Interface swaps in a nanobody designed against a 4Fe-4S ferredoxin-type protein

The target was a 4Fe-4S ferredoxin-type domain-containing protein.

Target sequence: MANIIHYRNKCIGCGICYEMMPENWRMSKKDGKATLLKSVLKKDTSILPIHPAMIPEAQKVAKACPVKIIRVNEF

Starting nanobody, numbered sequentially along the chain: EVQLVESGGGLVQPGGSLTLSCAASGSTSSIYLMAWYRQAPGKKRELVAGITRSGKLAYADSVKGRFTISRDNAKNSVYLQMNSLRAEDTAVYYCAVYVLGGDAAWHWGQGTLVTVSS

Modelled complex:
Amino acid sequence: MANIIHYRNKCIGCGICYEMMPENWRMSKKDGKATLLKSVLKKDTSILPIHPAMIPEAQKVAKACPVKIIRVNEF
Amino acid sequence: EVQLVESGGGLVQPGGSLTLSCAASGSTSSIYLMAWYRQAPGKKRELVAGITRSGKLAYADSVKGRFTISRDNAKNSVYLQMNSLRAEDTAVYYCAVYVLGGDAAWHWGQGTLVTVSS
Repeated sequence: MANIIHYRNKCIGCGICYEMMPENWRMSKKDGKATLLKSVLKKDTSILPIHPAMIPEAQKVAKACPVKIIRVNEF
Repeated sequence: EVQLVESGGGLVQPGGSLTLSCAASGSTSSIYLMAWYRQAPGKKRELVAGITRSGKLAYADSVKGRFTISRDNAKNSVYLQMNSLRAEDTAVYYCAVYVLGGDAAWHWGQGTLVTVSS
């Protein structure tokens, strides 16, 4: 199992996460930042549990983020 | 493999302008993001600007309104137009690309020095 962790308040709106994983991300029209779909918001972080099969692609998205505000934590 | 060649750095007065260029060659078909980062002495490397494969732009707050990123897909090149330069823009500027594939990774140029000094 793993979580995608997104520090949304630090997002600059480049959209690479949406381009790579459009089923899990949308770009907000209100502030231009990425929204991690179906996530739980805790303080200023968005957290989404993902199936192990999603881990490789989620890790590629995390590496792609140019401000490195997406993490994949395995547990 | 992707190779990156940066050019355009140099010495410039405050308020001046420079254009940085970066040409990508090799296995360029899988480039998903092209970006400029910078690193001043004793500081962390930071994103300056990025442009995605679809043309979506992003800028660090510190450079918005002064810097413009653009690209030429036919040449696999990315540019950074830097206007209204300040002393705090002094840094080594790195071209970087994110390549998606079997070994998805960032590839980095060797950097070009920009010095803003009066």

All structures were computer models, and effects on binding were predicted from them rather than measured.

The first mutant combined the binder swaps L33F in CDR1 and Y98F in CDR3. L33 had rested on target P66, while Y98 lay against target K63 and A64 and hydrogen-bonded to the K60 backbone. Predicted affinity was higher, and this mutant became the parent. The pose shifted, placing F33 on target C14, I16 and P66, and F98 on I16, M20 and A64. Binder Y32 gained a hydrogen bond to the target C14 backbone, while binder T52 left E19 for C14. Broader nonpolar packing probably helped offset the lost hydrogen bonds.

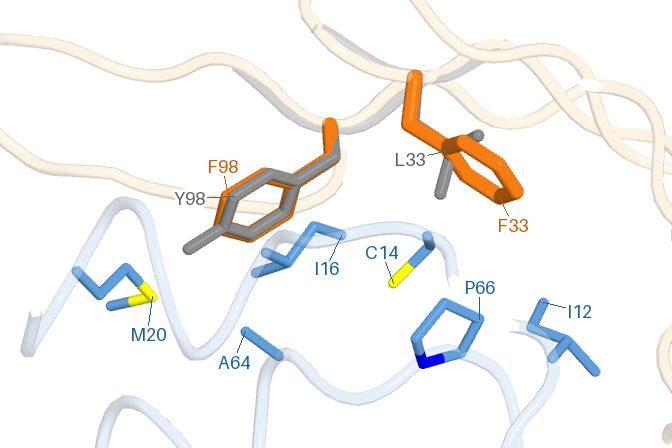
L33F and Y98F near target C14, I16, M20, A64 and P66, with the old binder laid onto the new pose (old side chains gray, new ones orange, target residues blue). In every panel, a dashed line is a polar contact in that particular model; some don't hold up in repeat predictions, and the text doesn't count them.

F33Y and F98H next altered the binder rings that covered target C14, I16, M20, A64 and P66. The mutant scored far below the parent. No reliable pose emerged, possibly because polar groups were costly to bury on this hydrophobic patch.

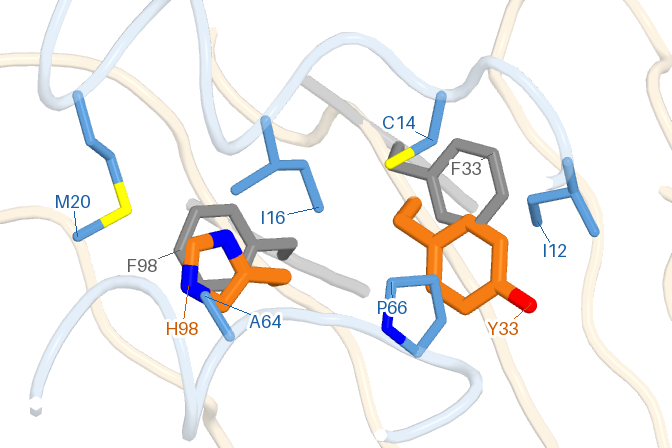
F33Y and F98H with target C14, I16, M20, A64 and P66.

A58K and L100R put positive charges where binder A58 had touched target I12 and binder L100 had touched target E19. The pair was predicted to destabilize the complex. Both residues kept those partners, but R100 formed no salt bridge, and binder Y32 and K56 lost hydrogen bonds to target C14 and G32, respectively. The long charged chains may have disturbed their neighbors.

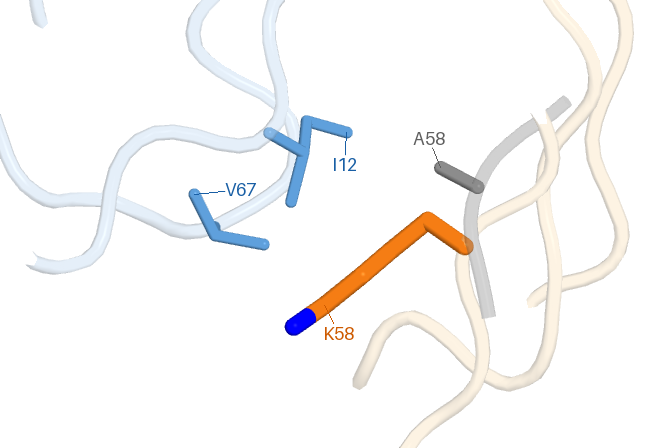
A58K with target I12 and V67.

Y32H was paired with L100I. Binder Y32 had bonded to the target C14 backbone and lain across G15, I16 and E19, with L100 also meeting E19. Predicted affinity was lower. H32 preserved the hydrogen bond but missed G15, while I100 stayed on E19, suggesting that the smaller ring covered the site less well.

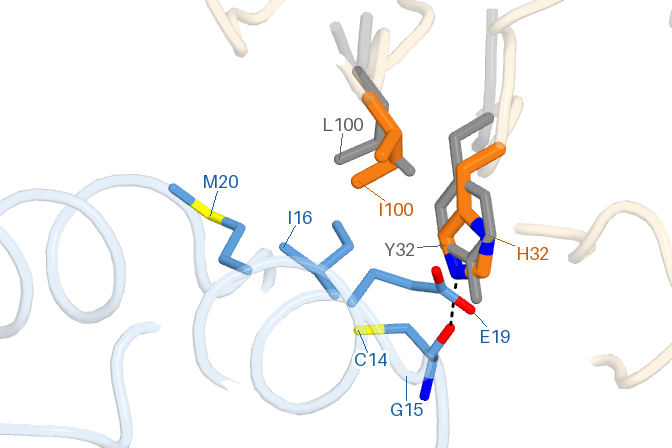
Y32H and L100I with target C14, G15, I16 and E19.

A58L and A104P replaced binder alanines that touched target I12 and grazed target M20, respectively. This mutant scored above the parent and took its place. L58 reached both I12 and C14, P104 settled against M20, and binder L47 regained target P66. Both swaps plausibly added nonpolar contact, although their contributions were not separated.

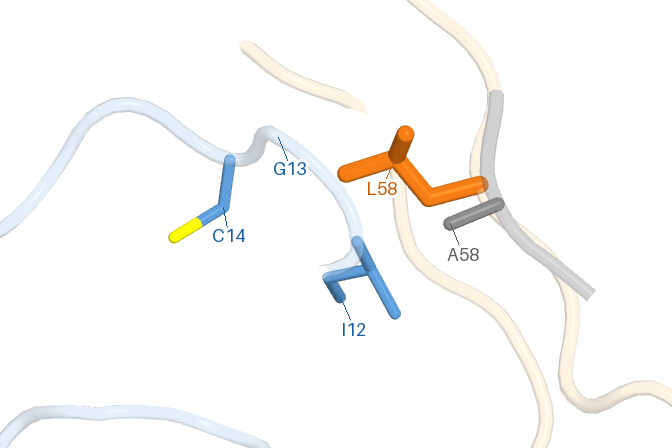
A58L with target I12, G13 and C14.

F33Y was then combined with K56H. Binder F33 had contacted target C14, I16 and P66, and K56 had hydrogen-bonded to the backbone of target G13 and G32. Predicted affinity was much lower. The binder could not be placed reliably, and either a buried hydroxyl or the loss of lysine's reach could have been responsible.

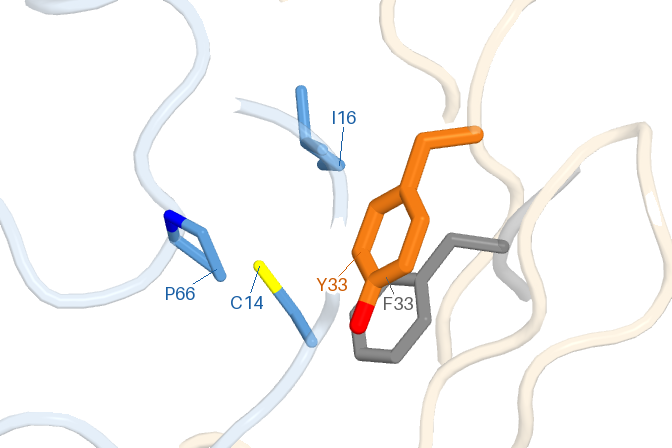
F33Y with target C14, I16 and P66.

K56G and F98H changed the binder lysine bonded to target G13 and G32 and the ring seated on target I16, M20 and A64. They were predicted to destabilize the complex severely. There was no dependable model to inspect, but glycine offers no side-chain donor, and histidine was probably too polar for that seat.

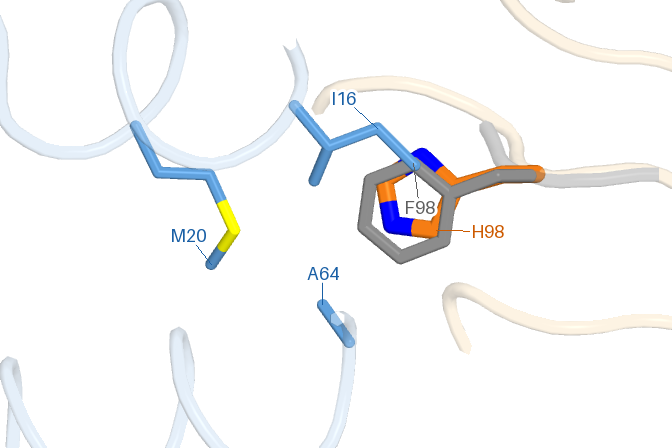
F98H with target I16, M20 and A64, the mutant laid onto the parent's pose.

Y32D came with W106F. Binder Y32 had engaged target C14, G15, I16 and E19, while W106 hydrogen-bonded to the target A64 backbone and leaned on P66. The result scored far below the parent, and its pose was uncertain. Aspartate may have been repelled by E19, and phenylalanine lacks tryptophan's ring NH for hydrogen bonding.

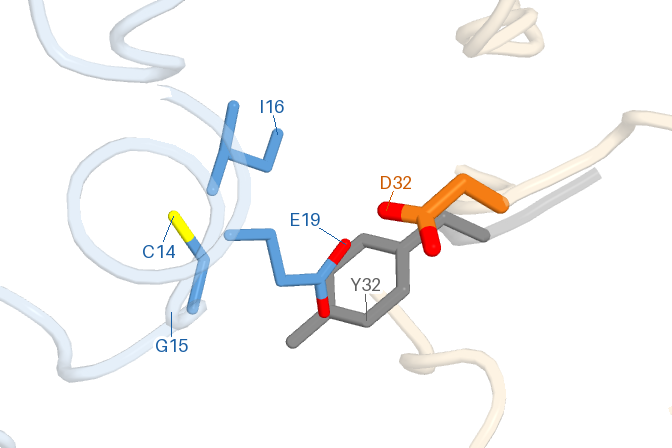
Y32D with target C14, G15, I16 and E19.

Y32N and F98V replaced the binder rings lying on target C14, G15, I16 and E19 and on target I16, M20 and A64. This mutant had lower predicted affinity. N32 only brushed I16 and E19, as V98 did I16 and A64. Among other rearrangements, binder D103 gained a salt bridge to target K63, apparently too little to repay the lost packing.

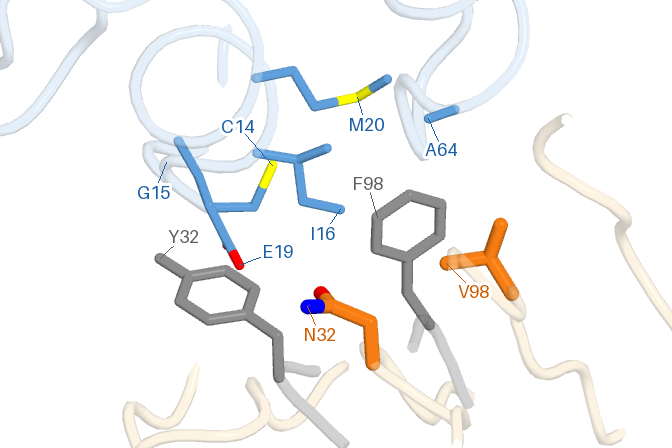
Y32N and F98V with target C14, I16, E19, M20 and A64.

F33V alone changed the binder residue touching target C14, I16 and P66. It scored about level with the parent, which was retained. V33 touched only I16, and binder Y37 lost its hydrogen bond to the target P66 backbone. A new contact between binder W106 and target I16 may have compensated.

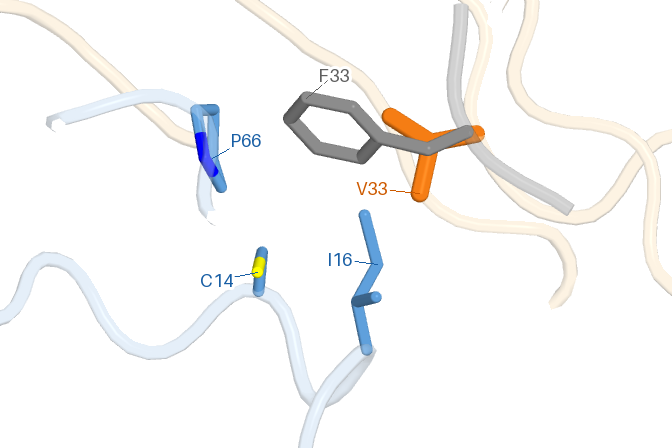
F33V with target C14, I16 and P66.

K56T and W106Q exchanged binder side chains that bonded to the target backbone, K56 at G13 and G32 and W106 at A64. Predicted affinity fell far below the parent's. Modelling gave no trustworthy arrangement. Threonine was probably too short to stand in for lysine, and glutamine lacked a broad ring to lay on target P66.

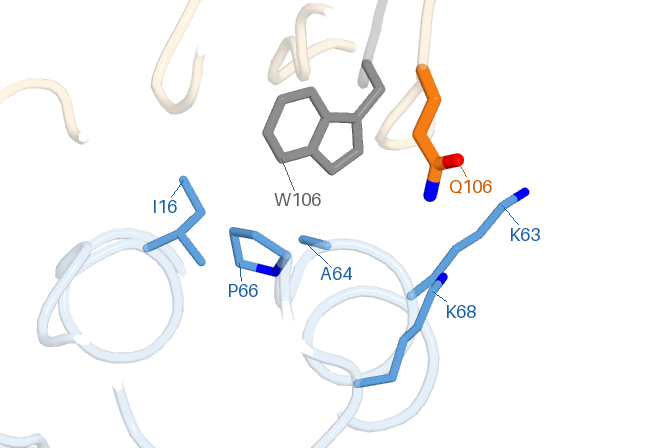
W106Q with target I16, K63, A64 and P66.

T52V replaced a hydroxyl with a methyl group on a CDR2 residue resting against target C14. The swap was predicted to stabilize the complex and was carried forward. V52 kept the same partner, so the contacts alone did not explain the gain. A similarly shaped but nonpolar side chain may have been easier to bury beside the cysteine.

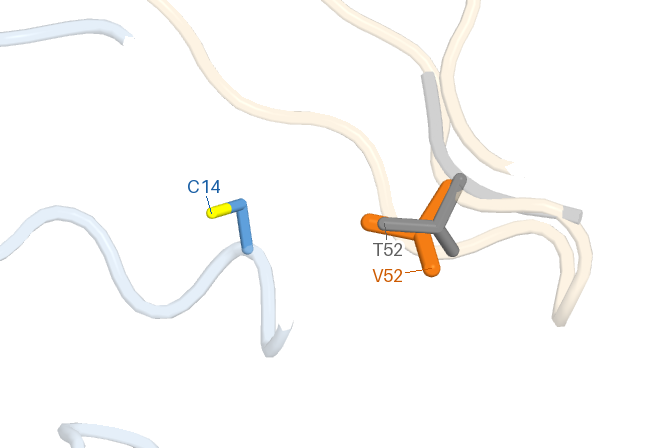
T52V with target C14.

Y32A and W106Y were made together, at binder positions that had contacted target C14, G15, I16 and E19 and target A64 and P66, respectively. The mutant scored far below the new parent and had no well-defined pose. Alanine presumably gave up the tyrosine's packing and hydrogen bond, so the pair said little about Y106 itself.

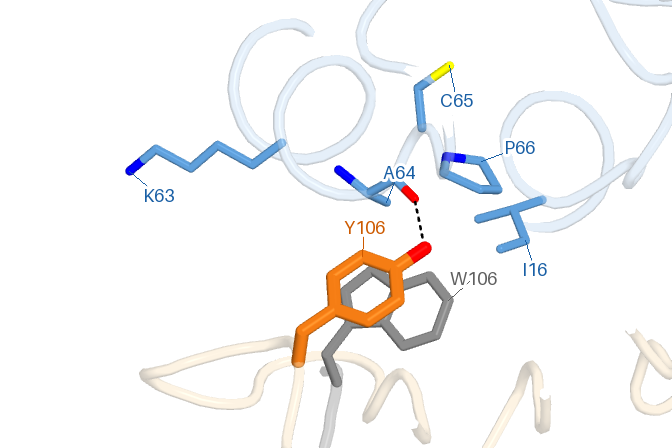
W106Y with target I16, K63, A64 and P66.

Y32L singly replaced the binder tyrosine that bonded to the target C14 backbone and covered G15, I16 and E19. A large destabilization of the complex was predicted. L32 retained only E19, suggesting that hydrophobicity could not substitute for a ring able to hydrogen-bond.

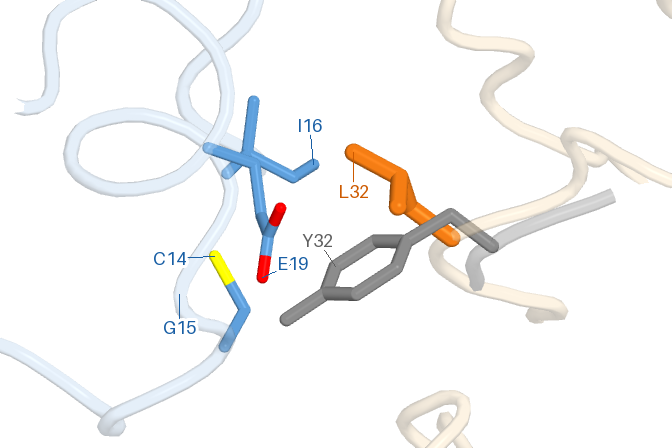
Y32L with target C14, G15, I16 and E19.

Y32E put an acid in place of the same tyrosine, over target C14, G15, I16 and E19. Predicted affinity was much lower. E32 still touched I16 and E19 but lacked the backbone hydrogen bond, and its negative charge sat close to that of E19, probably adding repulsion.

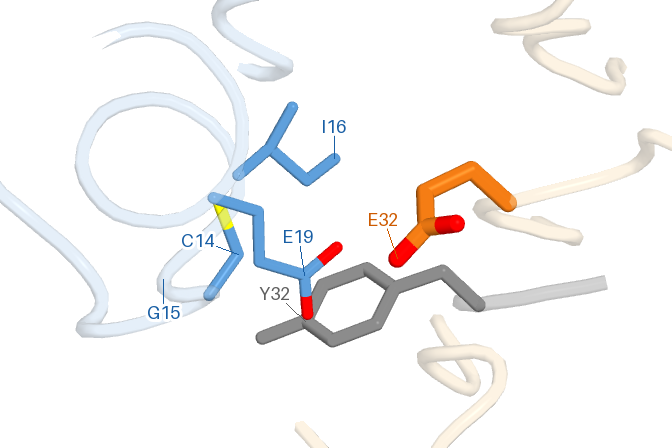
Y32E with target C14, G15, I16 and E19.

F33V was tried in the parent that now carried V52, again removing the ring from target C14, I16 and P66. Predicted affinity was essentially unchanged, and F33 stayed. V33 kept only I16 and binder Y37 lost its bond to P66, but binder W106 gained packing against target I16 and A64, perhaps making up the difference.

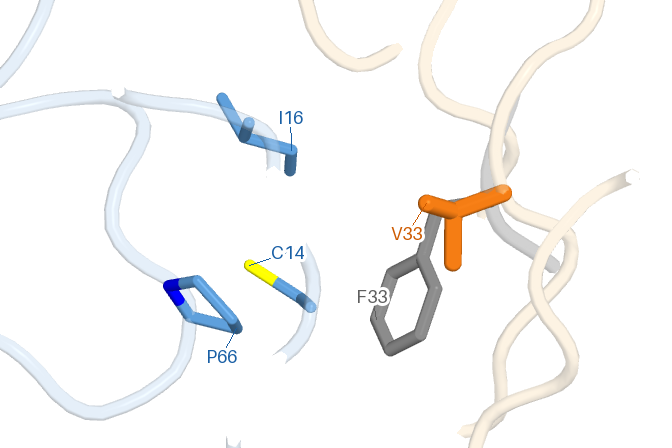
F33V beside target C14, I16 and P66.

V52I lengthened the binder side chain lying against target C14. It scored below the parent. I52 still met C14, but binder K56 lost its hydrogen bond to target G32, so the extra bulk may have nudged CDR2 out of position.

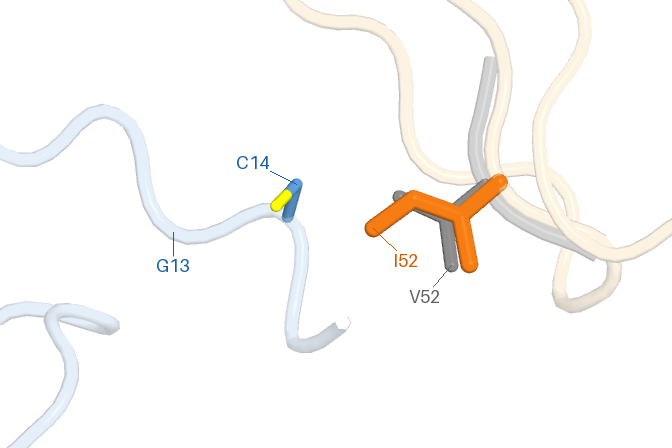
V52I with target G13 and C14.

F98Y restored the starting tyrosine where binder F98 sat on target I16, M20 and A64. This swap was predicted to destabilize the complex strongly. Y98 lost M20 without recovering its original bond to target K60, and binder L100 left target E19. An unpaired hydroxyl likely suited this patch poorly, which suggested that Y98F had contributed to the first mutant's gain.

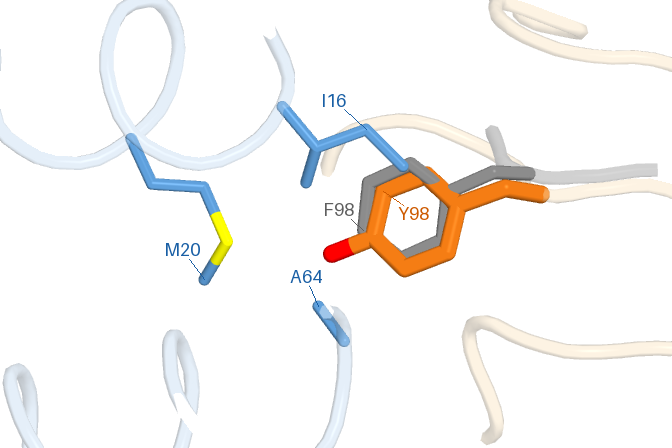
F98Y with target I16, M20 and A64.

The best design carried L33F, T52V, A58L, Y98F and A104P. It scored far above the starting nanobody, and its interface was modelled with confidence.

Final sequence: EVQLVESGGGLVQPGGSLTLSCAASGSTSSIYFMAWYRQAPGKKRELVAGIVRSGKLLYADSVKGRFTISRDNAKNSVYLQMNSLRAEDTAVYYCAVFVLGGDPAWHWGQGTLVTVSS

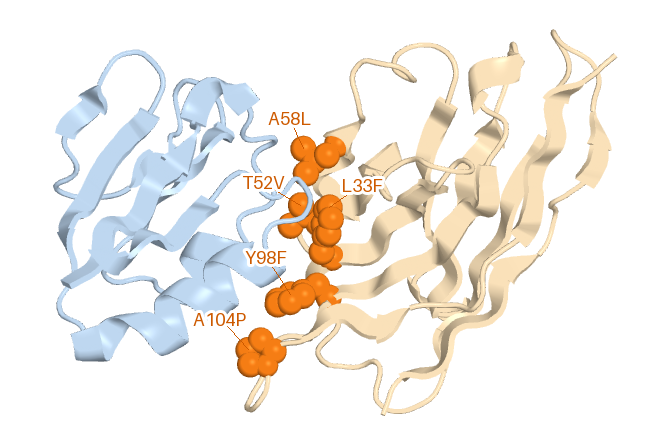
The final complex, with the target pale blue, the binder pale orange and side chains that differ from the start shown as orange spheres.

Overall, the predictions favored nonpolar cover for target I12, C14, I16, M20, A64 and P66, together with hydrogen bonds to the target backbone. Single swaps gave the clearest preferences in the binder: tyrosine at 32 to bond to C14 and cover G15, I16 and E19, phenylalanine rather than tyrosine at 98, and a compact valine rather than threonine or isoleucine at 52. Position 33 accepted either phenylalanine or valine. Binder L58 and P104 were favored as a pair, and framework Y37 and L47 completed the surface around target P66. The backbone-bonding binder residues K56 and W106 appeared worth keeping, although each was changed only alongside another swap.

The predictions argued against leucine or an acid at binder position 32 and, on the weaker evidence of paired swaps, against small residues at 32 or 98, polar rings at 33, histidine at 32 or 98, and positive charges at 58 and 100.